A glutamate on one helix of the target, a probable molybdenum cofactor guanylyltransferase from Bacillales, met both CDR1 and CDR2 of the starting nanobody. Beside it, a largely hydrophobic stretch near the target's C-terminus faced the binder's framework, CDR2 and CDR3. All structures and binding effects described here were predicted by computation, not measured in a laboratory.

Target: MNATAIILAGGKSSRMGTNKALLPMDGKPNIELIKDQLTPFFSDIIVVTNDFEAYEFLKVPMVKDEYVGKGPLAGIHTGLKNSNTETNFFVACDMPFVSGELAQYLVSLCENYDAVVPNINGTLHPLFSVFKKETLPKIEQCLQAERLRIRDFLNEVAVLFVHENDIDPVLVGNIEKVFYNMNYPVDYEKARNWLKQ

Starting nanobody: QVQLVESGGGLVQAGGSLRLSCAASGSSPMPPGMGWYRQAPGKQREVVATSTRSGSTNYADSVKGRFTISRDNDKNTVDLQMNNLKPEDTADYYCRALFLERPGYFGRYWGQGTQVTVSS

Predicted complex (target, then binder):
């Protein structure tokens, strides 16, 4: 099955004090590490960003939000709109340890659903998730109505929630690491320590 | 179609070492995820060590620092070097692998297991 990986790089980095996507991770920018993890598993990779010049070095297609300033749902909208595949994997750039193996597995589960969303230890990860392109009209309805919460969109489509016990350890190893978010400078230091291990 | 063949189990004294090996056949390319589980008598099967195709590894807390998983994608093998063995490491050790067999389908496989006995 052909699928597109979409990296969401349009978020604010105000809590971090710098652009999270460009923080050095293992000798390269964080977003490049994410791209390299996904490249073996997807036919296409797209970056959603409002700053094409900052990410030109990735040499992948870039797209801007159509619904400016409307949060992560707008990024999902733009990714789906510009994708050429039915099934699409999304990851935010604040998740430096994305597992391409897990992403491929989640895509494989999406045959009879509109979306596949991890629910790990009670936390939803809609920005580490699979969405079908055919959900685009419903996302547009939400954006036009100023219903910007991704949970509200998920209530209108058929979602498979994947819990930690649904994920074989051999695919992810350390699930805490894979779903780790970098929001503050201390989170970046912990992430760097994992890279040394 | 896919077969996982373990080797390297046996009897060893506490403090000793063993190396387990698992060869995956019937699949190309190499499985996205492989690893070792173990099951002691009367206990649930538990993950010991994992290795992904992209090189990520993970260990159960009880074996961290003593066991090392290594993966050879060219030979389709995953090995578990077990050092400083303890009686509580006594178990049947099972190779586990997941394969993308067809678009949209992951096959899930176990080996037959290899017995490790650590005498006190």
């Amino acid at each position: 099955m052909n699928a597109t990986a979409i990296i969401l790089a349009g978020g604010k980095s105000s809590r971090m004090g710098t652009n999270k996507a460009l923080l050095p991770m293992d000798g390269k920018p964080n977003i490049e590490l994410i791209k390299d993890q996904l490249t073996p598993f997807f036919s296409d990779i797209i970056v959603v960003t409002n700053d094409f010049e900052a990410y030109e070095f990735l040499k992948v297609p870039m797209v801007k939000d159509e619904y400016v300033g409307k949060g992560p749902l707008a990024g999902i909208h733009t990714g789906l709109k510009n994708s050429n595949t039915e099934t699409n994997f999304f990851v935010a750039c604040d998740m430096p340890f994305v597992s391409g193996e897990l992403a491929q597995y989640l895509v494989s589960l999406c045959e009879n659903y509109d979306a596949v969303v991890p629910n790990i230890n009670g936390t939803l990860h809609p920005l580490f998730s699979v969405f079908k392109k055919e959900t685009l009209p419903k996302i547009e309805q939400c954006l036009q109505a100023e219903r910007l919460r991704i949970r509200d969109f998920l209530n209108e489509v058929a979602v498979l929630f994947v819990h930690e016990n649904d994920i074989d350890p051999v695919l992810v190893g350390n699930i805490e690491k894979v779903f780790y978010n970098m929001n503050y400078p201390v989170d970046y230091e912990k992430a760097r320590n994992w890279l040394k291990q | 179609q896919v077969q996982l063949v373990e080797s390297g189990g046996g009897l060893v004294q506490a403090g000793g070492s063993l190396r387990l090996s698992c060869a995956a056949s019937g699949s190309s390319p190499m499985p996205p995820g492989m690893g070792w589980y173990r099951q002691a008598p009367g206990k649930q099967r538990e993950v010991v060590a994992t290795s992904t195709r992209s090189g990520s590894t993970n260990y159960a807390d009880s074996v961290k620092g003593r066991f090392t998983i290594s993966r050879d994608n060219d030979k389709n093998t995953v090995d578990l070097q077990m050092n400083n063995l303890k009686p509580e490491d006594t178990a049947d050790y099972y190779c586990r692998a997941l394969f993308l067999e067809r678009p949209g389908y992951f096959g899930r496989y176990w080996g037959q297991g290899t017995q490790v006995t650590v005498s006190s």

That glutamate was Glu101, and the stretch ran from Asp168 to Asn174. Numbering is sequential along each chain and follows no antibody scheme. Substitutions always refer to the binder, and each step was made on the running best.

## Step 1: Position 53

Arg53→Tyr replaced a CDR2 residue whose backbone hydrogen-bonded to the target's Glu101. Against the starting design, predicted binding was stronger, and the variant became the running best. Tyr53 kept that bond and settled against the target's Pro40 and Phe41, while binder Pro32 reached target Leu171. An aromatic ring probably suited the nonpolar Pro40–Phe41 patch better than a charged chain.

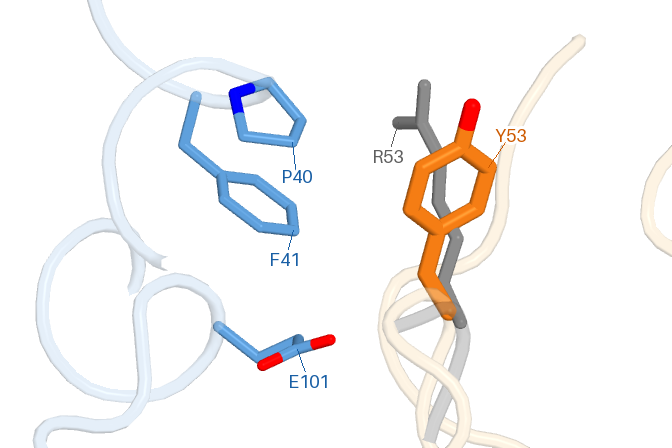
Arg53→Tyr beside target Pro40, Phe41 and Glu101, with the old side chain gray, the new one orange and target residues blue. Each close-up shows one of several predicted models, with close polar atoms joined by dashes; the text goes by what most predictions agree on, which may be fewer bonds.

## Step 2: Positions 32, 50 and 96

Pro32→Leu + Thr50→Trp + Arg96→Lys altered CDR1's contact with target Glu101 and Leu171, CDR2's with Pro169 and Val170, and a CDR3 residue that touched Val170 and formed a salt bridge with Asp168. Edited this way, the binder was predicted to bind far less strongly. No reliable pose emerged. The bulky tryptophan may have crowded the interface, but it was never tested alone.

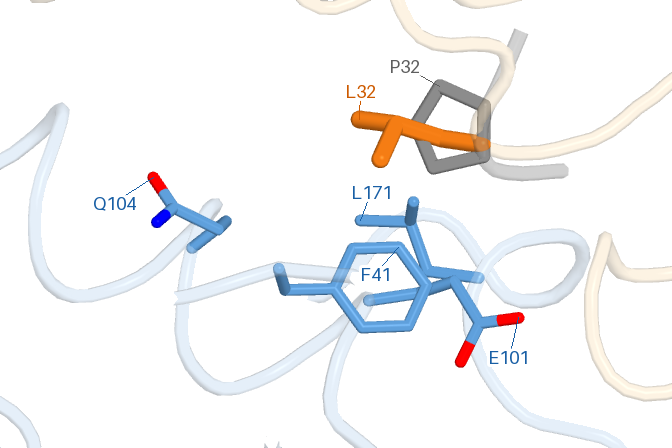
Pro32→Leu with target Phe41, Glu101, Gln104 and Leu171.

## Step 3: Positions 32, 96 and 100

Pro32→Ser + Arg96→Thr + Leu100→Val revisited two of those residues and shortened a CDR3 leucine lying against target Gln104. The variant's modelled affinity sank far below the running best. Again the binder could not be placed with confidence, so no contacts were available to explain the loss.

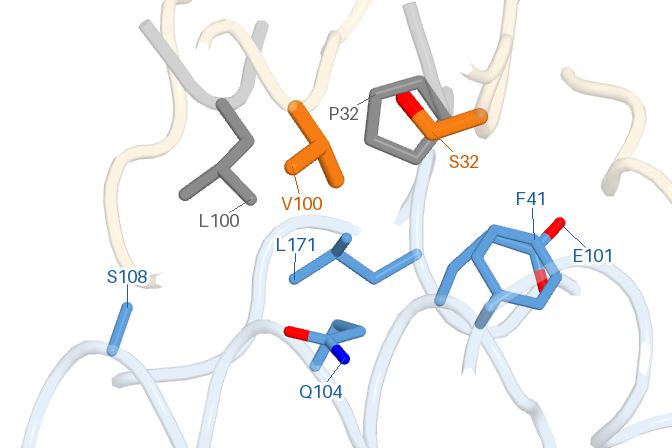
Pro32→Ser and Leu100→Val with target Phe41, Glu101, Gln104, Ser108 and Leu171.

## Step 4: Position 50

Thr50→Val exchanged a hydroxyl for a methyl where CDR2 rested on target Pro169 and Val170. Compared with the running best, computed binding was weaker. Val50 kept both partners, and binder Asn58 gained a hydrogen bond to target Gly173's backbone. However, binder Thr52 lost its packing against Glu101, and Ser54 a hydrogen bond to it. Even this similarly shaped side chain seemed to shift CDR2 unfavorably.

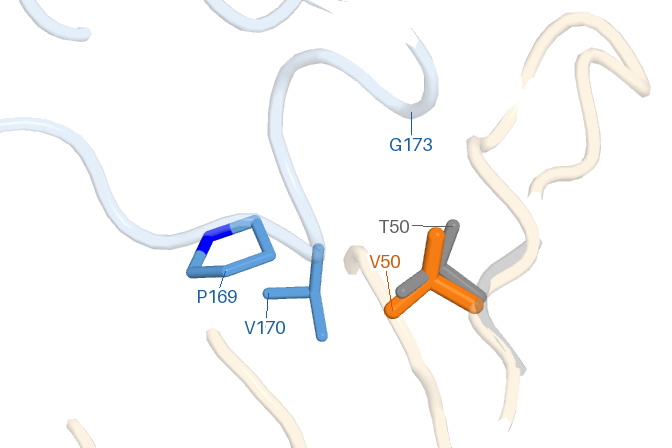
Thr50→Val with target Pro169, Val170 and Gly173.

## Step 5: Position 96

Arg96→Ile removed the charge paired with target Asp168, at a position that also touched Val170. The edited binder was expected to bind about as strongly, and the running best stood. The salt bridge vanished, as did binder Tyr37's hydrogen bond to Asp168. Ile96 stayed on Val170, joined by binder Tyr37 and Leu98, so nonpolar contact may have offset the polar losses.

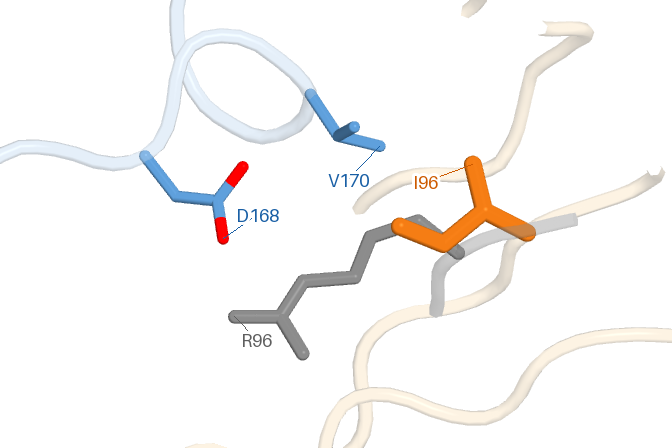
Arg96→Ile with target Asp168 and Val170.

## Step 6: Positions 32, 52 and 98

Pro32→Leu + Thr52→Val + Leu98→Phe changed the proline on target Glu101 and Leu171, a CDR2 threonine hydrogen-bonded to Glu101, and a CDR3 leucine on Asp168 and Leu171. Predicted affinity fell below the running best. Leu32 moved toward target Phe41, Val52 met Val172, and Phe98 added the target's Tyr105. Positions 32 and 52 both left Glu101, and binder Ser54 lost a hydrogen bond to it, which plausibly outweighed the new packing.

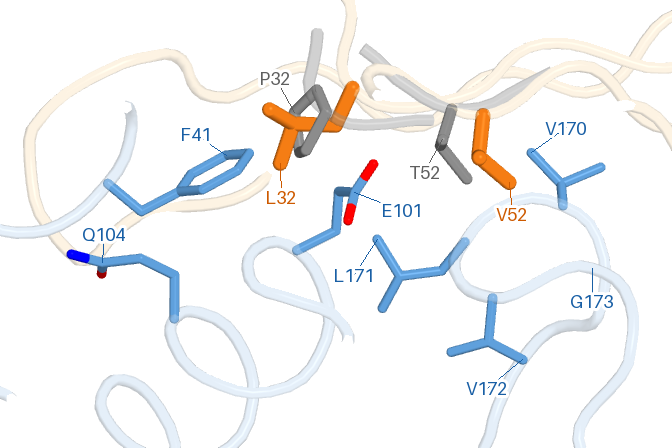
Thr52→Val and Pro32→Leu with target residues including Phe41, Glu101, Leu171 and Val172.

## Step 7: Positions 31, 58 and 98

Pro31→Ile + Asn58→Asp + Leu98→Ile involved a CDR1 residue with no lasting target contact, a CDR2 residue against target Gly173 and Asn174, and the leucine on Asp168 and Leu171. Against the running best, modelled binding was stronger, and all three were carried forward.

Ile31 stayed clear of the target, Asp58 kept the same neighbors, and Ile98 added Val170. Binder Met30 reached target Pro40, Pro32 traded Leu171 for Phe41, and Pro103 formed a backbone hydrogen bond with target Met1. Isoleucine's branching may have fitted the hydrophobic stretch better, though no substitution could be credited alone.

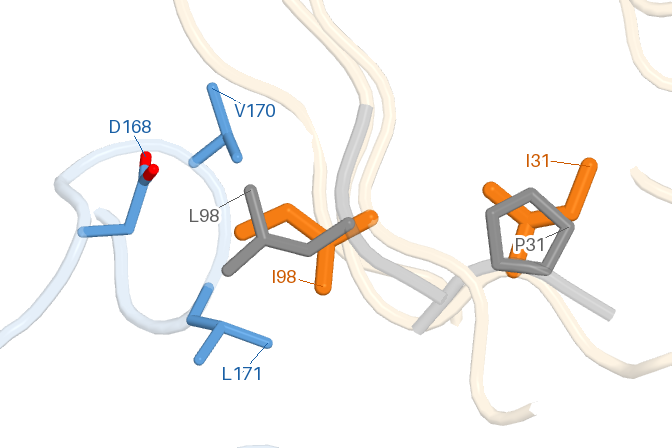
Leu98→Ile and Pro31→Ile with target Asp168, Val170 and Leu171.

## Step 8: Positions 30, 32 and 54

Met30→Arg + Pro32→Val + Ser54→Thr replaced a methionine on target Pro40 and Phe41, the proline on Phe41 and Glu101, and a serine hydrogen-bonded to Gln37 and Glu101. With these substitutions, the binder was predicted to bind less strongly. Arg30 traded nonpolar packing for a hydrogen bond to Pro40's backbone, Val32 kept only Phe41, and Thr54's side chain bonded only to Gln37. Reduced contact with the nonpolar patch and Glu101 could both have contributed.

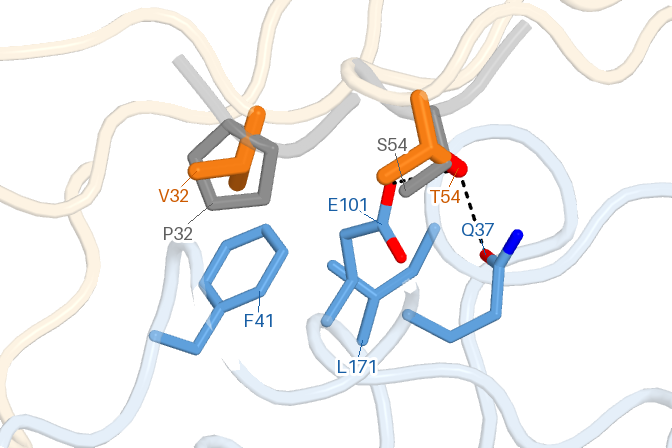
Pro32→Val and Ser54→Thr with target Gln37, Phe41, Glu101 and Leu171.

## Step 9: Position 32

Pro32→Val alone changed the CDR1 residue touching target Phe41 and Glu101. Its computed affinity dropped below the running best. Val32 touched Phe41 and Leu171 but left Glu101, although binder Tyr53 gained packing there. Proline's rigid ring probably held CDR1 in a useful shape, and this substitution could account for at least part of the previous step's loss.

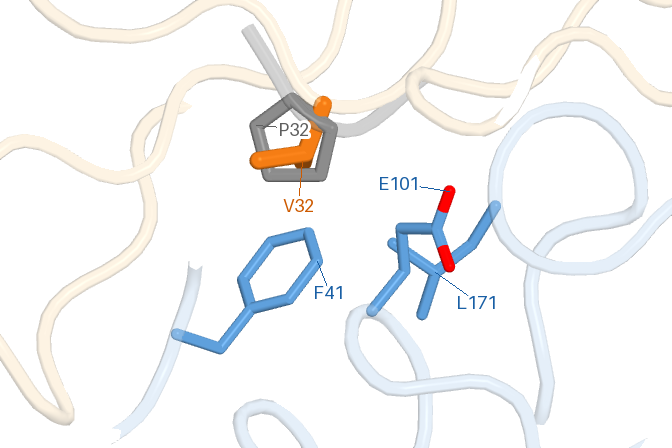
Pro32→Val with target Phe41, Glu101 and Leu171.

## Step 10: Positions 53, 105 and 108

Tyr53→Pro + Tyr105→Phe + Arg108→Trp replaced the ring on target Pro40 and Phe41, plus two CDR3 residues that only grazed the target's Met1 and Tyr105, respectively. Relative to the running best, predicted binding was far weaker.

Pro53 touched only Glu101 and, having no amide hydrogen, could not donate the backbone bond tyrosine had made to it. Binder Ser54 also lost a bond to Glu101. Phe105 made no steady contact, while Trp108 met target Tyr105 and Asp168. Disruption of CDR2 was the likeliest cause, though it was not isolated.

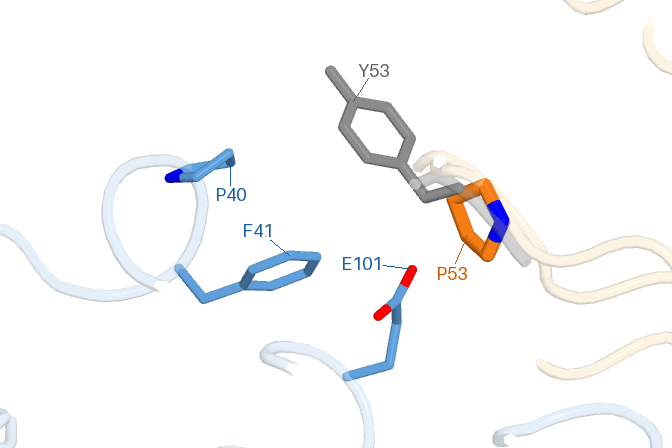
Tyr53→Pro with target Pro40, Phe41 and Glu101.

## Step 11: Position 54

Ser54→Thr alone added a methyl to the serine bonded to target Gln37 and Glu101. So edited, the binder was expected to bind about as strongly, and serine was retained. Thr54 preserved the hydrogen bonds and also leaned on Glu101. Keeping the hydroxyl apparently sufficed, suggesting that step 8's loss came mainly from its CDR1 substitutions.

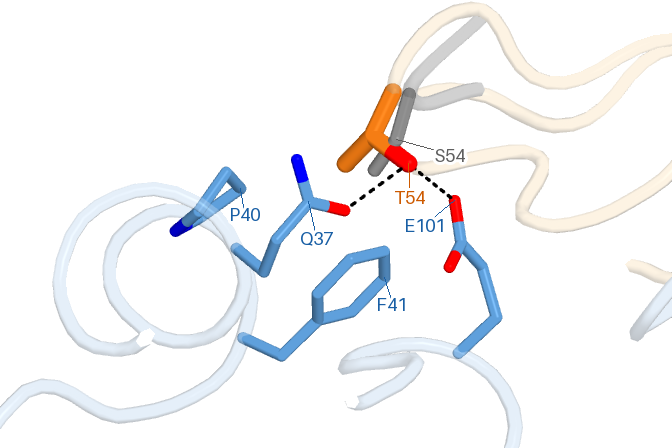
Ser54→Thr with target Gln37, Pro40, Phe41 and Glu101.

## Step 12: Positions 52, 98 and 104

Thr52→Asp + Ile98→Gly + Gly104→Ile changed a threonine against target Val172, the isoleucine on Asp168, Val170 and Leu171, and a CDR3 glycine whose backbone bonded to target Gln104. Modelled affinity fell far below the running best, and no dependable pose was found. A negative charge near Glu101, the missing hydrophobic side chain at 98, or a stiffer CDR3 could each have been responsible.

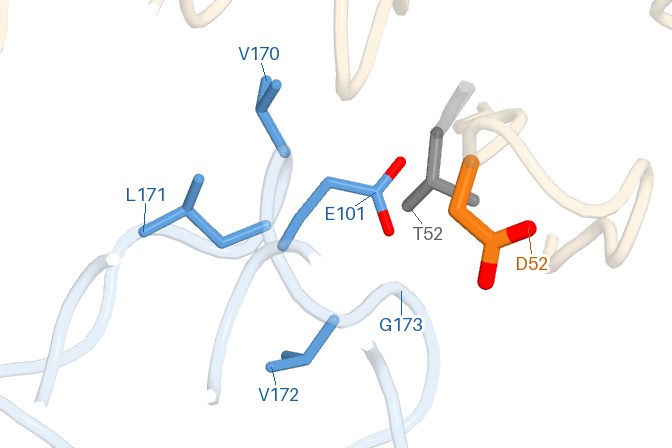
Thr52→Asp with target Glu101 and Val170 through Gly173.

## Step 13: Positions 54, 98 and 108

Ser54→Leu + Ile98→Val + Arg108→Ile removed the hydroxyl bonded to target Gln37 and Glu101, shortened the isoleucine on the hydrophobic stretch, and replaced an arginine brushing target Tyr105. Against the running best, computed binding was weaker. Leu54 lay against Gln37, Phe41 and Glu101 but kept only its backbone bond. Val98 no longer reached Leu171, and Ile108 merely skimmed Asp168. The added packing apparently did not repay those losses.

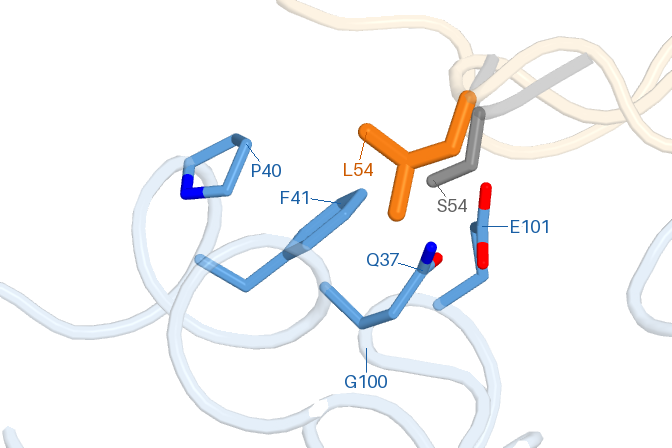
Ser54→Leu with target residues including Gln37, Phe41 and Glu101.

## Step 14: Positions 103, 107 and 108

Pro103→Ser + Gly107→Lys + Arg108→Gly all fell in CDR3, where the proline's backbone bonded to target Met1, the glycine had no steady partner, and the arginine brushed target Tyr105. This binder was predicted to bind more strongly and became the running best.

Ser103 only grazed Met1, and neither Lys107 nor Gly108 held a contact. Elsewhere, binder Asp58 bonded to target Asn174's backbone, binder Tyr105 bonded to Glu111, and binder Phe106 reached Leu171, while binder Leu100 and Gly104 left Gln104. The benefit was probably indirect, through a repositioned loop, and could not be assigned to one substitution.

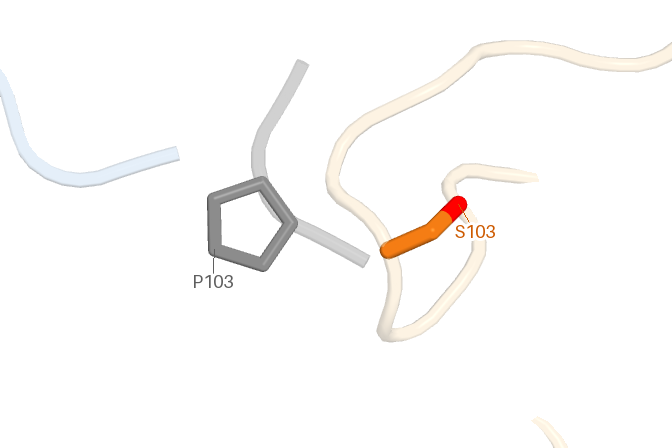
Pro103→Ser, with the old binder laid onto the new pose and no target residue close enough to draw.

## Step 15: Positions 32, 54 and 104

Pro32→Arg + Ser54→Arg + Gly104→Gln replaced the proline resting on target Glu101, the serine bonded to it, and a glycine lightly touching Met1 and Ser108. Predicted affinity slipped below the running best. Arg32 bonded to target Gln104, Arg54 stretched across Pro40, Phe41 and Glu101, and binder Gln104 just reached Ser108. Neither arginine formed a salt bridge with Glu101, and the serine's side-chain bond was gone. Local fit seemingly mattered more than opposite charge.

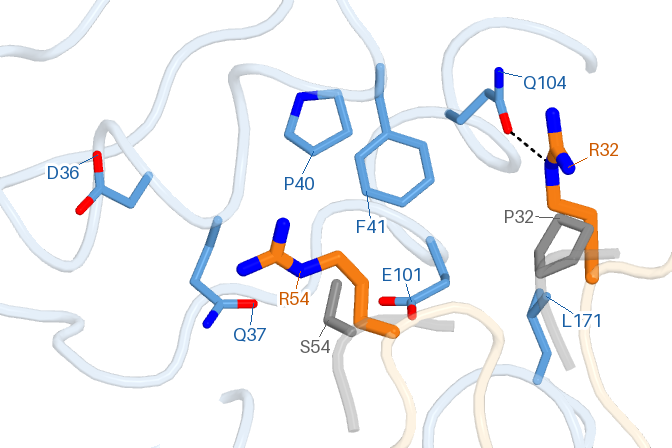
Ser54→Arg and Pro32→Arg with target residues including Pro40, Phe41, Glu101 and Gln104.

## What the predictions favored

The best design came from step 14 and carried Pro31→Ile + Arg53→Tyr + Asn58→Asp + Leu98→Ile + Pro103→Ser + Gly107→Lys + Arg108→Gly. It was predicted to bind far more strongly than the start, with a confidently modelled interface.

Best design: QVQLVESGGGLVQAGGSLRLSCAASGSSPMIPGMGWYRQAPGKQREVVATSTYSGSTDYADSVKGRFTISRDNDKNTVDLQMNNLKPEDTADYYCRAIFLERSGYFKGYWGQGTQVTVSS

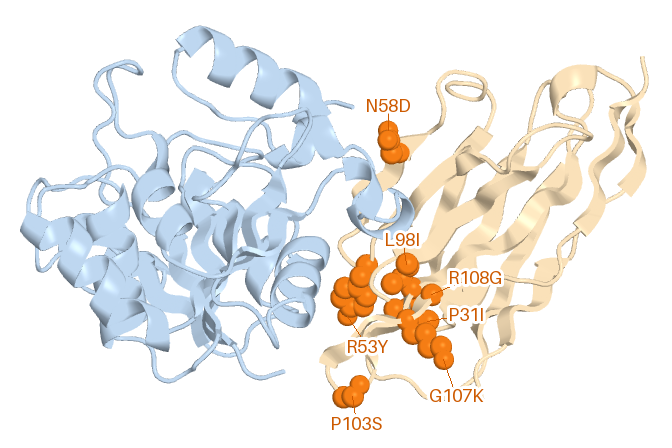
The whole final complex, with the target pale blue, the binder pale orange and side chains that differ from the start shown as orange spheres.

Around target Glu101, the predictions favored small hydrogen-bonding side chains: threonine at binder position 52 and serine or threonine at 54, backed by main-chain bonds from 53 and 54. Target Phe41 suited the ring of binder Tyr53, the only gain traced to a single substitution, with binder Met30 alongside.

Along target Asp168 to Asn174, they favored Thr50 and a medium-sized aliphatic residue such as Ile98, with binder Tyr37, Val47 and Asp58 in support. Position 96 accepted arginine or isoleucine, so its salt bridge appeared optional. Binder Phe106 supplied an aromatic contact with target Gln104, Tyr105, Ser108 and Leu171, and binder Tyr105 a hydrogen bond to Glu111.

The predictions argued against replacing Pro32, which did worse in every variant, and against valine at 50. On evidence from combined substitutions only, they also disfavored tryptophan at 50, valine or aspartate at 52, proline at 53, long side chains at 54, and anything smaller than isoleucine at 98.